The target is an MmcQ/YjbR family DNA-binding protein from Sphingobacterium.

Target sequence: MVNLEKFRKIALAYPEVMEDTHFDKISFRVKKKIFATYNPKNNQASVKLSLSDQDLYALIDKNTIYAVPNAWGRQGWTIVELSTIKEEIITAIIRSAYCQVAPPKLANSYLDQKNIM

Starting minibinder: MESRLERNVRRLIRIAERLGRKRGDSDEFGMEAVEEFFKIVKIIIEIIAENDSEDDQSFRFLIVEFIQALRRKDFPSAEKVIKQLEEYLEKVQ

Predicted structure:
């Protein structure tokens, strides 16, 4: 199980991530582009993945990780049920989302990720 | 007994070892390994989709991590995941 505080800590660990709050949702941006959101009403995250990563991660547990059921899902937006996901899995998904959205030089912070923890 | 999924994960490990050895070699031999990689990944995906089982997120996660590392040619990461996959496969025997 992953709560907001854990999700936020993971997302903010990446370079140049900014948190923004709009009404009842929290979004996380890099260079003004949103790569992840959190909805406190249902403990759901949404993350922007490449289509190939969206398909792969859904294989883990289709009830926990699945495309948004509309045009946003077809663009890579993926729902994650934080109440049932393991922390190591959401950590990998957030990394994928950040690297998908961030500029290439920033996404190469793969080496910087080794310095986290 | 070893499942169909486990057999195909072992096949993928063997391909990864070939790809790691052939990085500086390239050409036809490298392309043959890449073609085999895509074929086996498709088989693994089909097996997982046919089994509506959710009893092992950890194994499926390792498989996903392995496929991603190979697709991006991150062989050091792939080697780390191979060790974890081999440990899992040993327990299931």
């Amino acid at each position: 199980m992953v709560n907001l505080e854990k999700f936020r800590k993971i997302a903010l660990a990446y370079p140049e991530v900014m948190e923004d709050t709009h009404f009842d949702k929290i979004s996380f941006r890099v260079k003004k582009k949103i790569f992840a959101t959190y909805n406190p009403k249902n403990n759901q995250a949404s993350v922007k993945l490449s289509l190939s990563d969206q398909d792969l991660y859904a294989l883990i547990d289709k009830n926990t990780i699945y495309a948004v059921p509309n045009a946003w899902g077809r663009q890579g937006w993926t729902i994650v049920e934080l109440s049932t996901i393991k922390e190591e899995i959401i950590t990998a998904i957030i990394r994928s989302a950040y690297c998908q959205v961030a500029p290439p030089k920033l996404a190469n912070s793969y080496l910087d990720q080794k310095n986290i923890m | 007994m070893e499942s169909r999924l486990e057999r195909n994960v072992r096949r993928l490990i063997r391909i990864a070892e070939r790809l790691g050895r052939k990085r500086g070699d390239s050409d036809e031999f490298g392309m043959e390994a890449v073609e085999e990689f895509f074929k086996i990944v498709k088989i693994i995906i089909e097996i997982i989709a046919e089994n509506d089982s959710e009893d092992d997120q950890s194994f499926r996660f390792l498989i996903v991590e392995f496929i991603q590392a190979l697709r991006r040619k991150d062989f050091p990461s792939a080697e780390k995941v191979i060790k974890q996959l081999e440990e899992y496969l040993e327990k299931v025997q």

All structures here are computer models, and every outcome is a prediction from scoring their interfaces, not a measurement.

## Variant 1: F61L

Problem: How does F61L, in the binder's third helix, compare with the starting design, our first reference?

Solution: It is inferior by the score. The binder's Phe61 rests against the target's Ile60, Glu88, Ile89 and Ala92. Leucine keeps the first three but misses Ala92, so it probably fills this largely hydrophobic patch less completely.

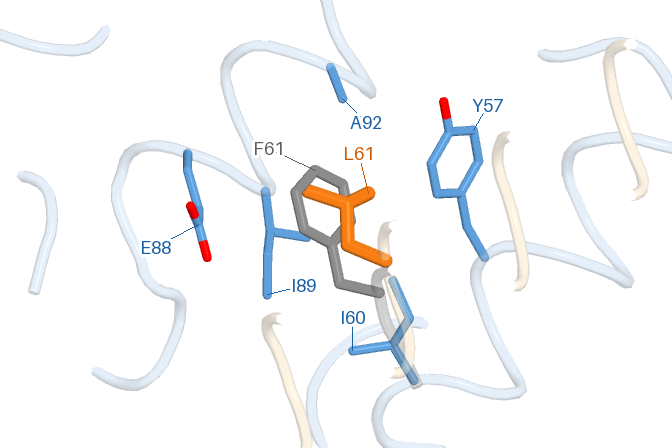
F61L beside the target's Ile60, Glu88, Ile89 and Ala92, with the old side chain gray, the new one orange and target residues blue. Throughout, dashed lines are the polar contacts of just the one model drawn; only those that persist from model to model count as bonds in the text.

## Variant 2: E65Q

Problem: What happens when E65Q removes a negative charge from the same helix?

Solution: The score is essentially unchanged. The binder's Glu65 forms a salt bridge with the target's Arg95, while glutamine finds no lasting partner. That bridge appears dispensable.

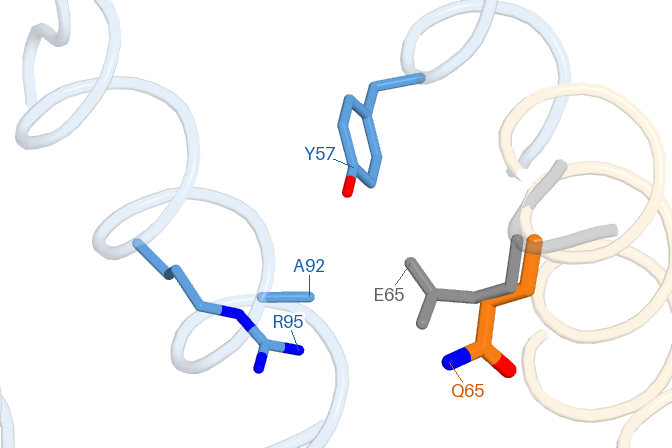
E65Q with the target's Tyr57, Ala92 and Arg95.

## Variant 3: F61W

Problem: How does a larger ring, F61W, fare?

Solution: By the score, it is far inferior. Tryptophan touches the same four target residues as phenylalanine, but neighboring contacts rearrange. The binder's Gln68 loses a hydrogen bond to the target's Tyr57, and the bridge to Arg95 goes, while the binder's Arg71 and Arg72 gain contacts. The extra bulk may disturb how the helix sits.

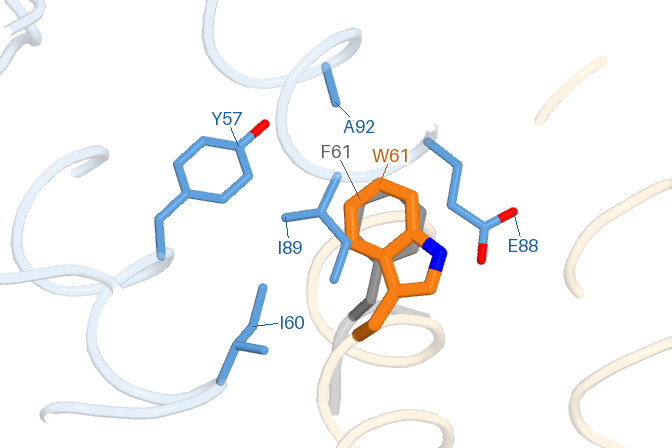
F61W with the target's Ile60, Glu88, Ile89 and Ala92.

## Variant 4: F61Y

Problem: What does adding a hydroxyl with F61Y do?

Solution: This variant is far inferior by the score. Tyrosine keeps the target's Ile60, Ile89 and Ala92 but loses Glu88. Its hydroxyl gains no hydrogen bond to the target, and burying an unpaired polar group could be costly.

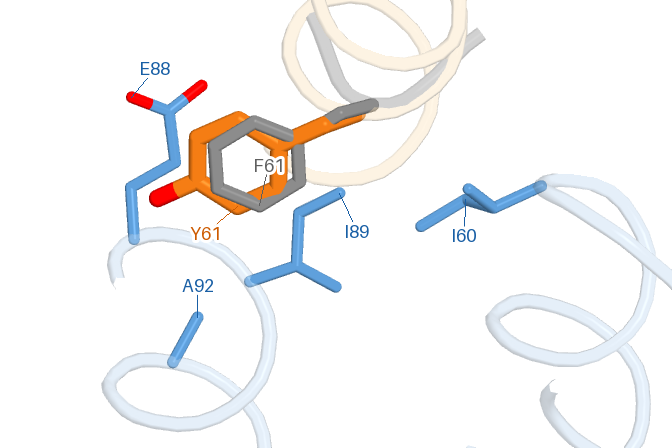
F61Y with the target's Ile60, Glu88, Ile89 and Ala92.

## Variant 5: F61V

Problem: How does a short, branched side chain, F61V, compare?

Solution: The score marks it as far inferior. The model cannot place this binder reliably, so its contacts cannot be read. Valine is plausibly too short to span the patch that phenylalanine covers.

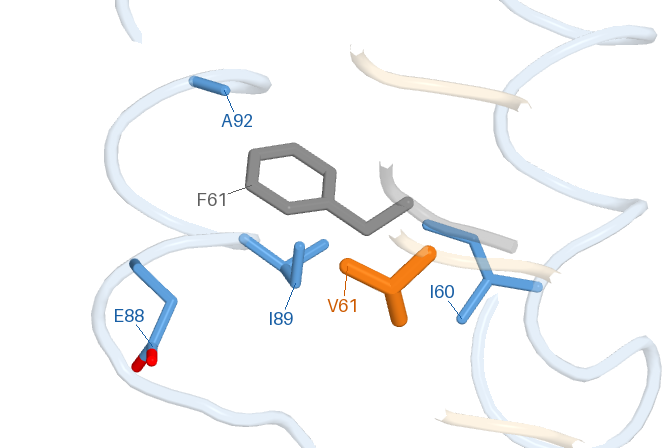
F61V with the target's Ile60, Glu88, Ile89 and Ala92.

## Variant 6: I44A

Problem: What comes of trimming a side chain in the binder's second helix with I44A?

Solution: It scores about level with the reference. Neither side chain steadily touches the target. Nearby, the binder gives up contacts with the target's Leu59 and Asp61 and gains others with Ile60 and Lys86, changes that may offset one another.

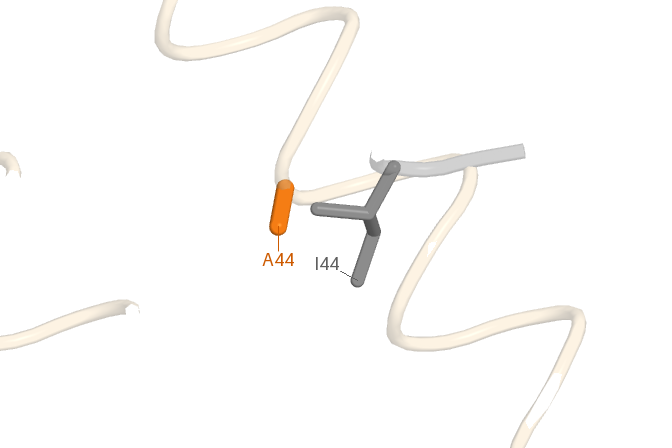
I44A, with no target residue close enough to draw.

## Variant 7: Q57Y

Problem: What is the effect of Q57Y, early in the binder's third helix?

Solution: The variant is inferior by the score. The binder's Gln57 lies against the target's Ile60 and Asp61 and hydrogen-bonds to the latter. Tyrosine keeps both interactions with Asp61 but leaves Ile60, suggesting that a slim, flexible side chain fits better than a rigid ring.

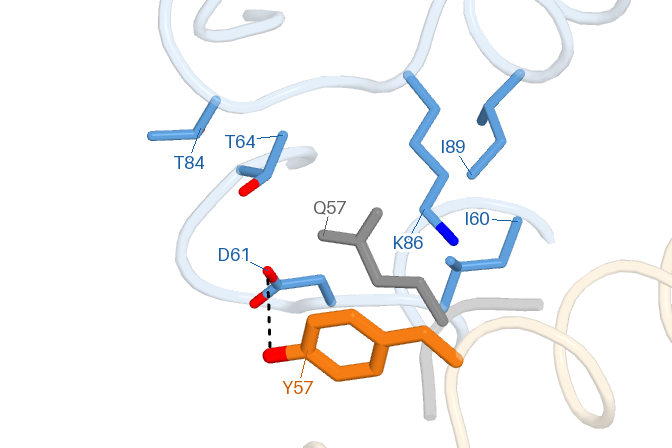
Q57Y with the target's Ile60, Asp61, Thr84 and Lys86.

## Variant 8: D52I

Problem: How does D52I, in the loop before that helix, perform?

Solution: By the score, it is inferior. The binder's Asp52 pairs with the target's Lys62, a salt bridge that isoleucine cannot make. The binder's Ile48 also leaves the target's Leu59, and its Gln68 leaves the target's Tyr57, so the charge pair may help hold the wider interface in place.

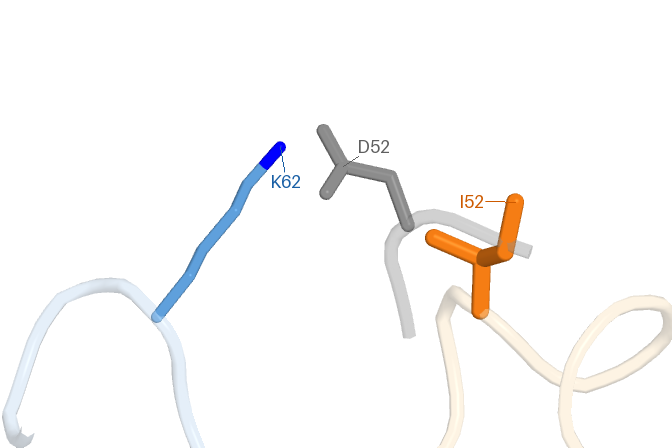
D52I with the target's Lys62.

## Variant 9: I67A

Problem: What follows from I67A, later in the binder's third helix?

Solution: The result is inferior by the score. Both isoleucine and alanine touch the target's Leu56, but a lone methyl probably covers less of it. The binder's Phe38 now reaches that leucine too, while some packing on the target's Tyr57, Leu59 and Asp61 disappears.

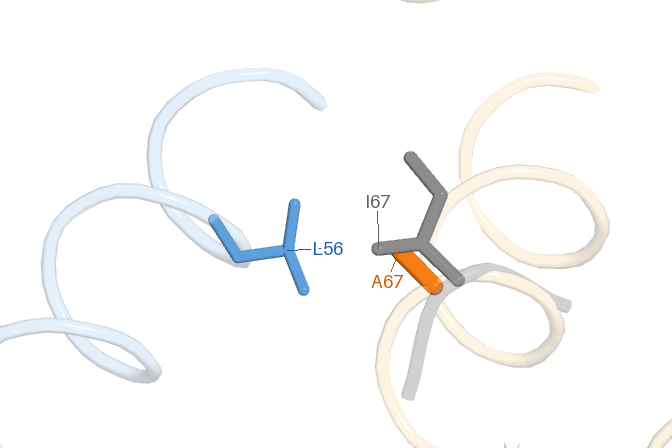
I67A with the target's Leu56.

## Variant 10: Q68K

Problem: What happens when Q68K puts a positive charge at the next position?

Solution: It is superior by the score and becomes the reference. The binder's Gln68 hydrogen-bonds to the target's Asp53 and Tyr57 and lies against Leu56 and Tyr57. Lysine keeps that packing and the bond to Tyr57, and now both packs against Asp53 and forms a salt bridge with it. This charge pairing likely explains the gain, which comes even as the binder's Glu65 releases the target's Arg95.

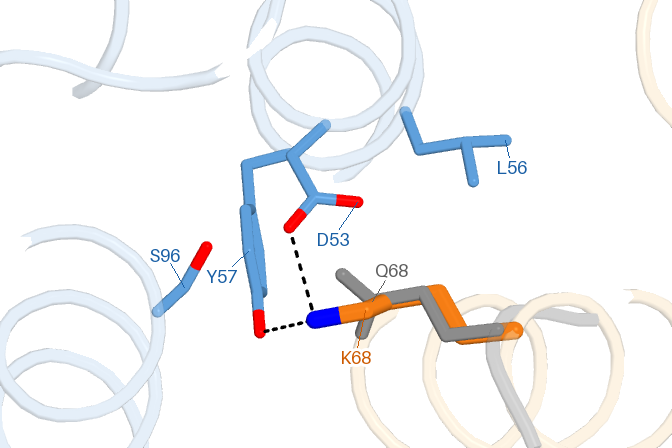
Q68K with the target's Asp53, Leu56 and Tyr57.

## Variant 11: F61L

Problem: How does F61L fare with the binder's Lys68 in place?

Solution: It is inferior to the new reference by the score. Leucine again falls short of the target's Ala92, and the binder's Gln57 loses a hydrogen bond to the backbone of the target's Thr84. The ring's reach seems to matter in both backgrounds.

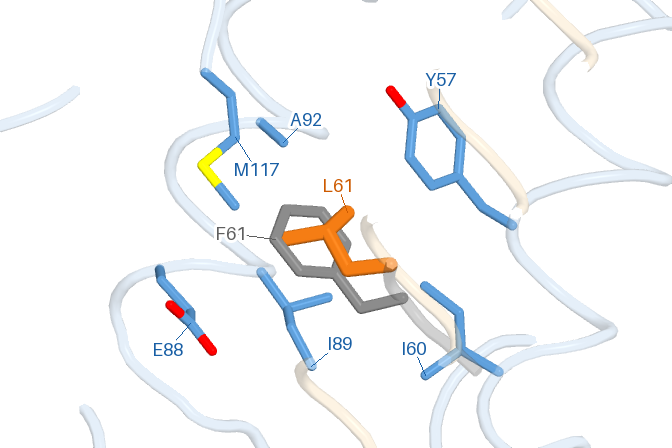
F61L with the target's Ile60, Glu88, Ile89 and Ala92.

## Variant 12: A16G

Problem: What does A16G do in the binder's first helix?

Solution: The score finds it superior, so the reference now carries Q68K and A16G. Neither alanine nor glycine steadily touches the target, and the contacts do not explain the gain. Glycine usually destabilizes helices, so this is no general recipe.

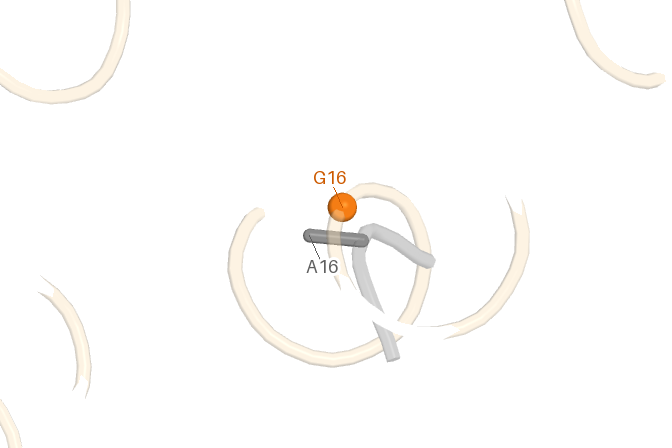
A16G, with no target residue close enough to draw.

## Variant 13: P76A

Problem: How does P76A, in the binder's fourth helix, compare?

Solution: The two designs score about the same. Alanine frees the backbone from proline's ring, but neither residue makes a lasting target contact, which fits the lack of effect.

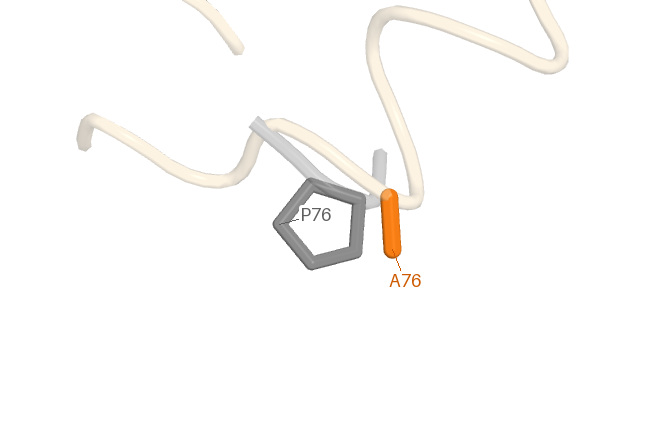
P76A, with no target residue close enough to draw.

## Variant 14: E65N

Problem: What is the effect of a short amide, E65N, in the binder's third helix?

Solution: It is inferior by the score. In this reference, the binder's Glu65 hydrogen-bonds to the target's Tyr57. Asparagine loses that bond, and the binder's Lys68 stops packing against the target's Asp53. E65Q made little difference earlier, so the cause could be asparagine's shorter length, its poorer fit in helices, or glutamate's new role.

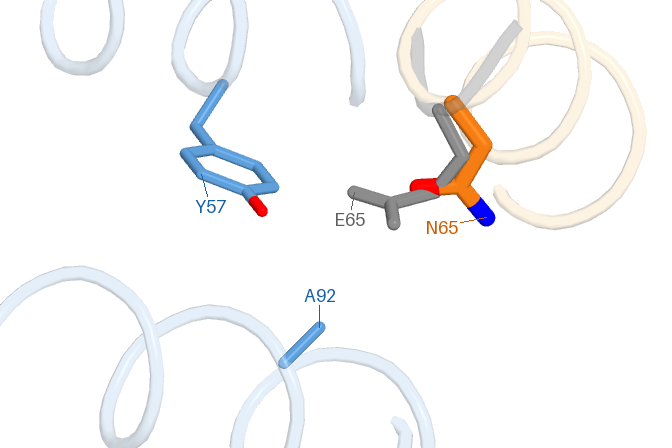
E65N with the target's Tyr57 and Ala92.

## Variant 15: S77L

Problem: What happens when S77L adds hydrophobic bulk to the binder's fourth helix?

Solution: The score hardly moves. Neither serine nor leucine holds a contact with the target. The binder's Val64 additionally touches the target's Leu59, with no evident benefit.

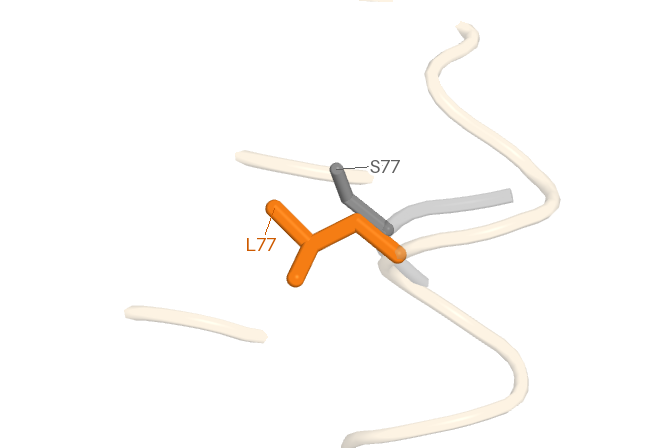
S77L, with no target residue close enough to draw.

## Variant 16: R60Q

Problem: How does R60Q, in the binder's third helix, perform?

Solution: By the score, it is far inferior. The binder's Arg60 lies along the target's Ile60 and hydrogen-bonds to the backbone of Leu59. Glutamine keeps the packing but loses the bond, perhaps because it lacks arginine's reach and charged tip.

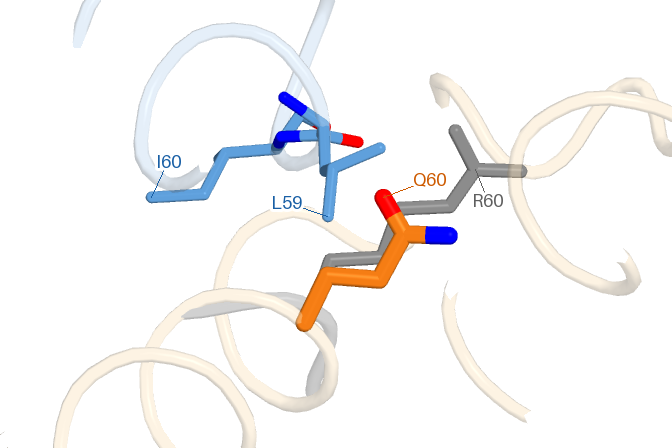
R60Q with the target's Leu59 and Ile60.

## Variant 17: R60F

Problem: What does an aromatic ring do there, in R60F?

Solution: This edit is far inferior by the score. Phenylalanine touches the target's Ile60 but cannot supply the hydrogen bond. The binder shifts, parting its Ile48 from the target's Leu59 and its Asp56 from the target's Lys86. Both replacements of arginine suggest that packing alone is insufficient here.

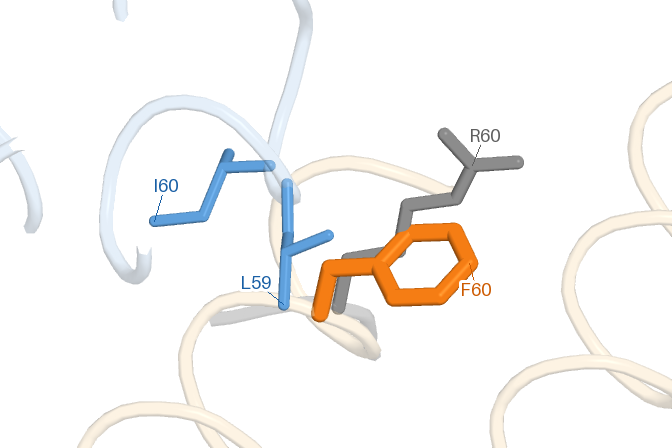
R60F with the target's Leu59 and Ile60.

## Variant 18: F61V

Problem: How does F61V fare alongside Q68K and A16G?

Solution: It is far inferior by the score. Once more, the model finds no dependable placement for the binder. The carried edits apparently cannot make up for losing the ring.

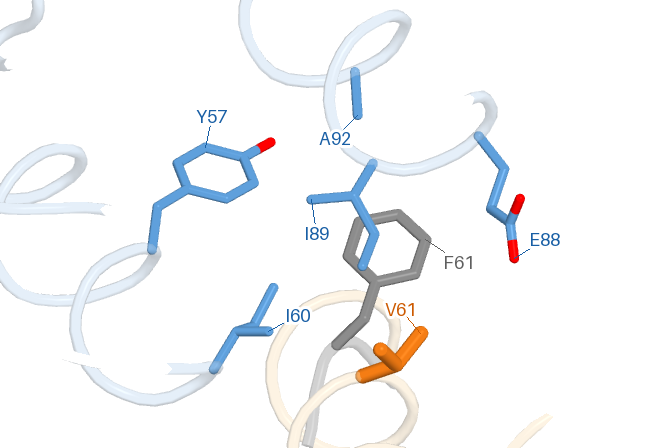
F61V with the target's Ile60, Glu88, Ile89 and Ala92.

## What this target wants

The best design carries Q68K and A16G. It is superior to the start by the score, and its interface is modelled with confidence.

Final sequence: MESRLERNVRRLIRIGERLGRKRGDSDEFGMEAVEEFFKIVKIIIEIIAENDSEDDQSFRFLIVEFIKALRRKDFPSAEKVIKQLEEYLEKVQ

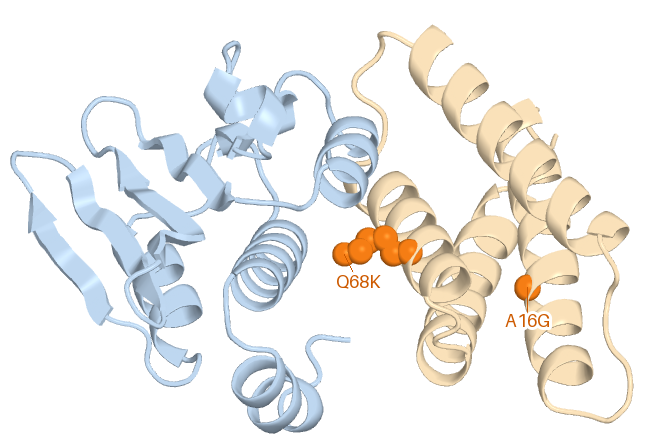
The final complex, with the target pale blue, the binder pale orange and the side chains that differ from the start as orange spheres.

The predictions favor a binder whose third helix lays hydrophobic side chains along the target's Leu56, Tyr57, Ile60, Ile89 and Ala92. Phenylalanine at binder position 61 outscores every smaller, larger or more polar replacement tried. The binder's Val64 and Ile67 extend this strip, and its Ile45 and Ile48 cover the target's Leu59.

Around that core, the predictions favor specific polar partners: the binder's Arg60 for the backbone of the target's Leu59, its Lys68 for the target's Asp53, and its Asp52 for the target's Lys62. Flexible glutamine suits binder position 57, and glutamate suits position 65, where glutamine was tolerated in the starting design.

The predictions argue against replacing the binder's Phe61 or Arg60, shrinking its Ile67, or trading its Asp52 for a hydrophobic residue. They also disfavor tyrosine at binder position 57 and asparagine at 65. Edits away from the interface mostly change little, apart from the unexplained gain with A16G.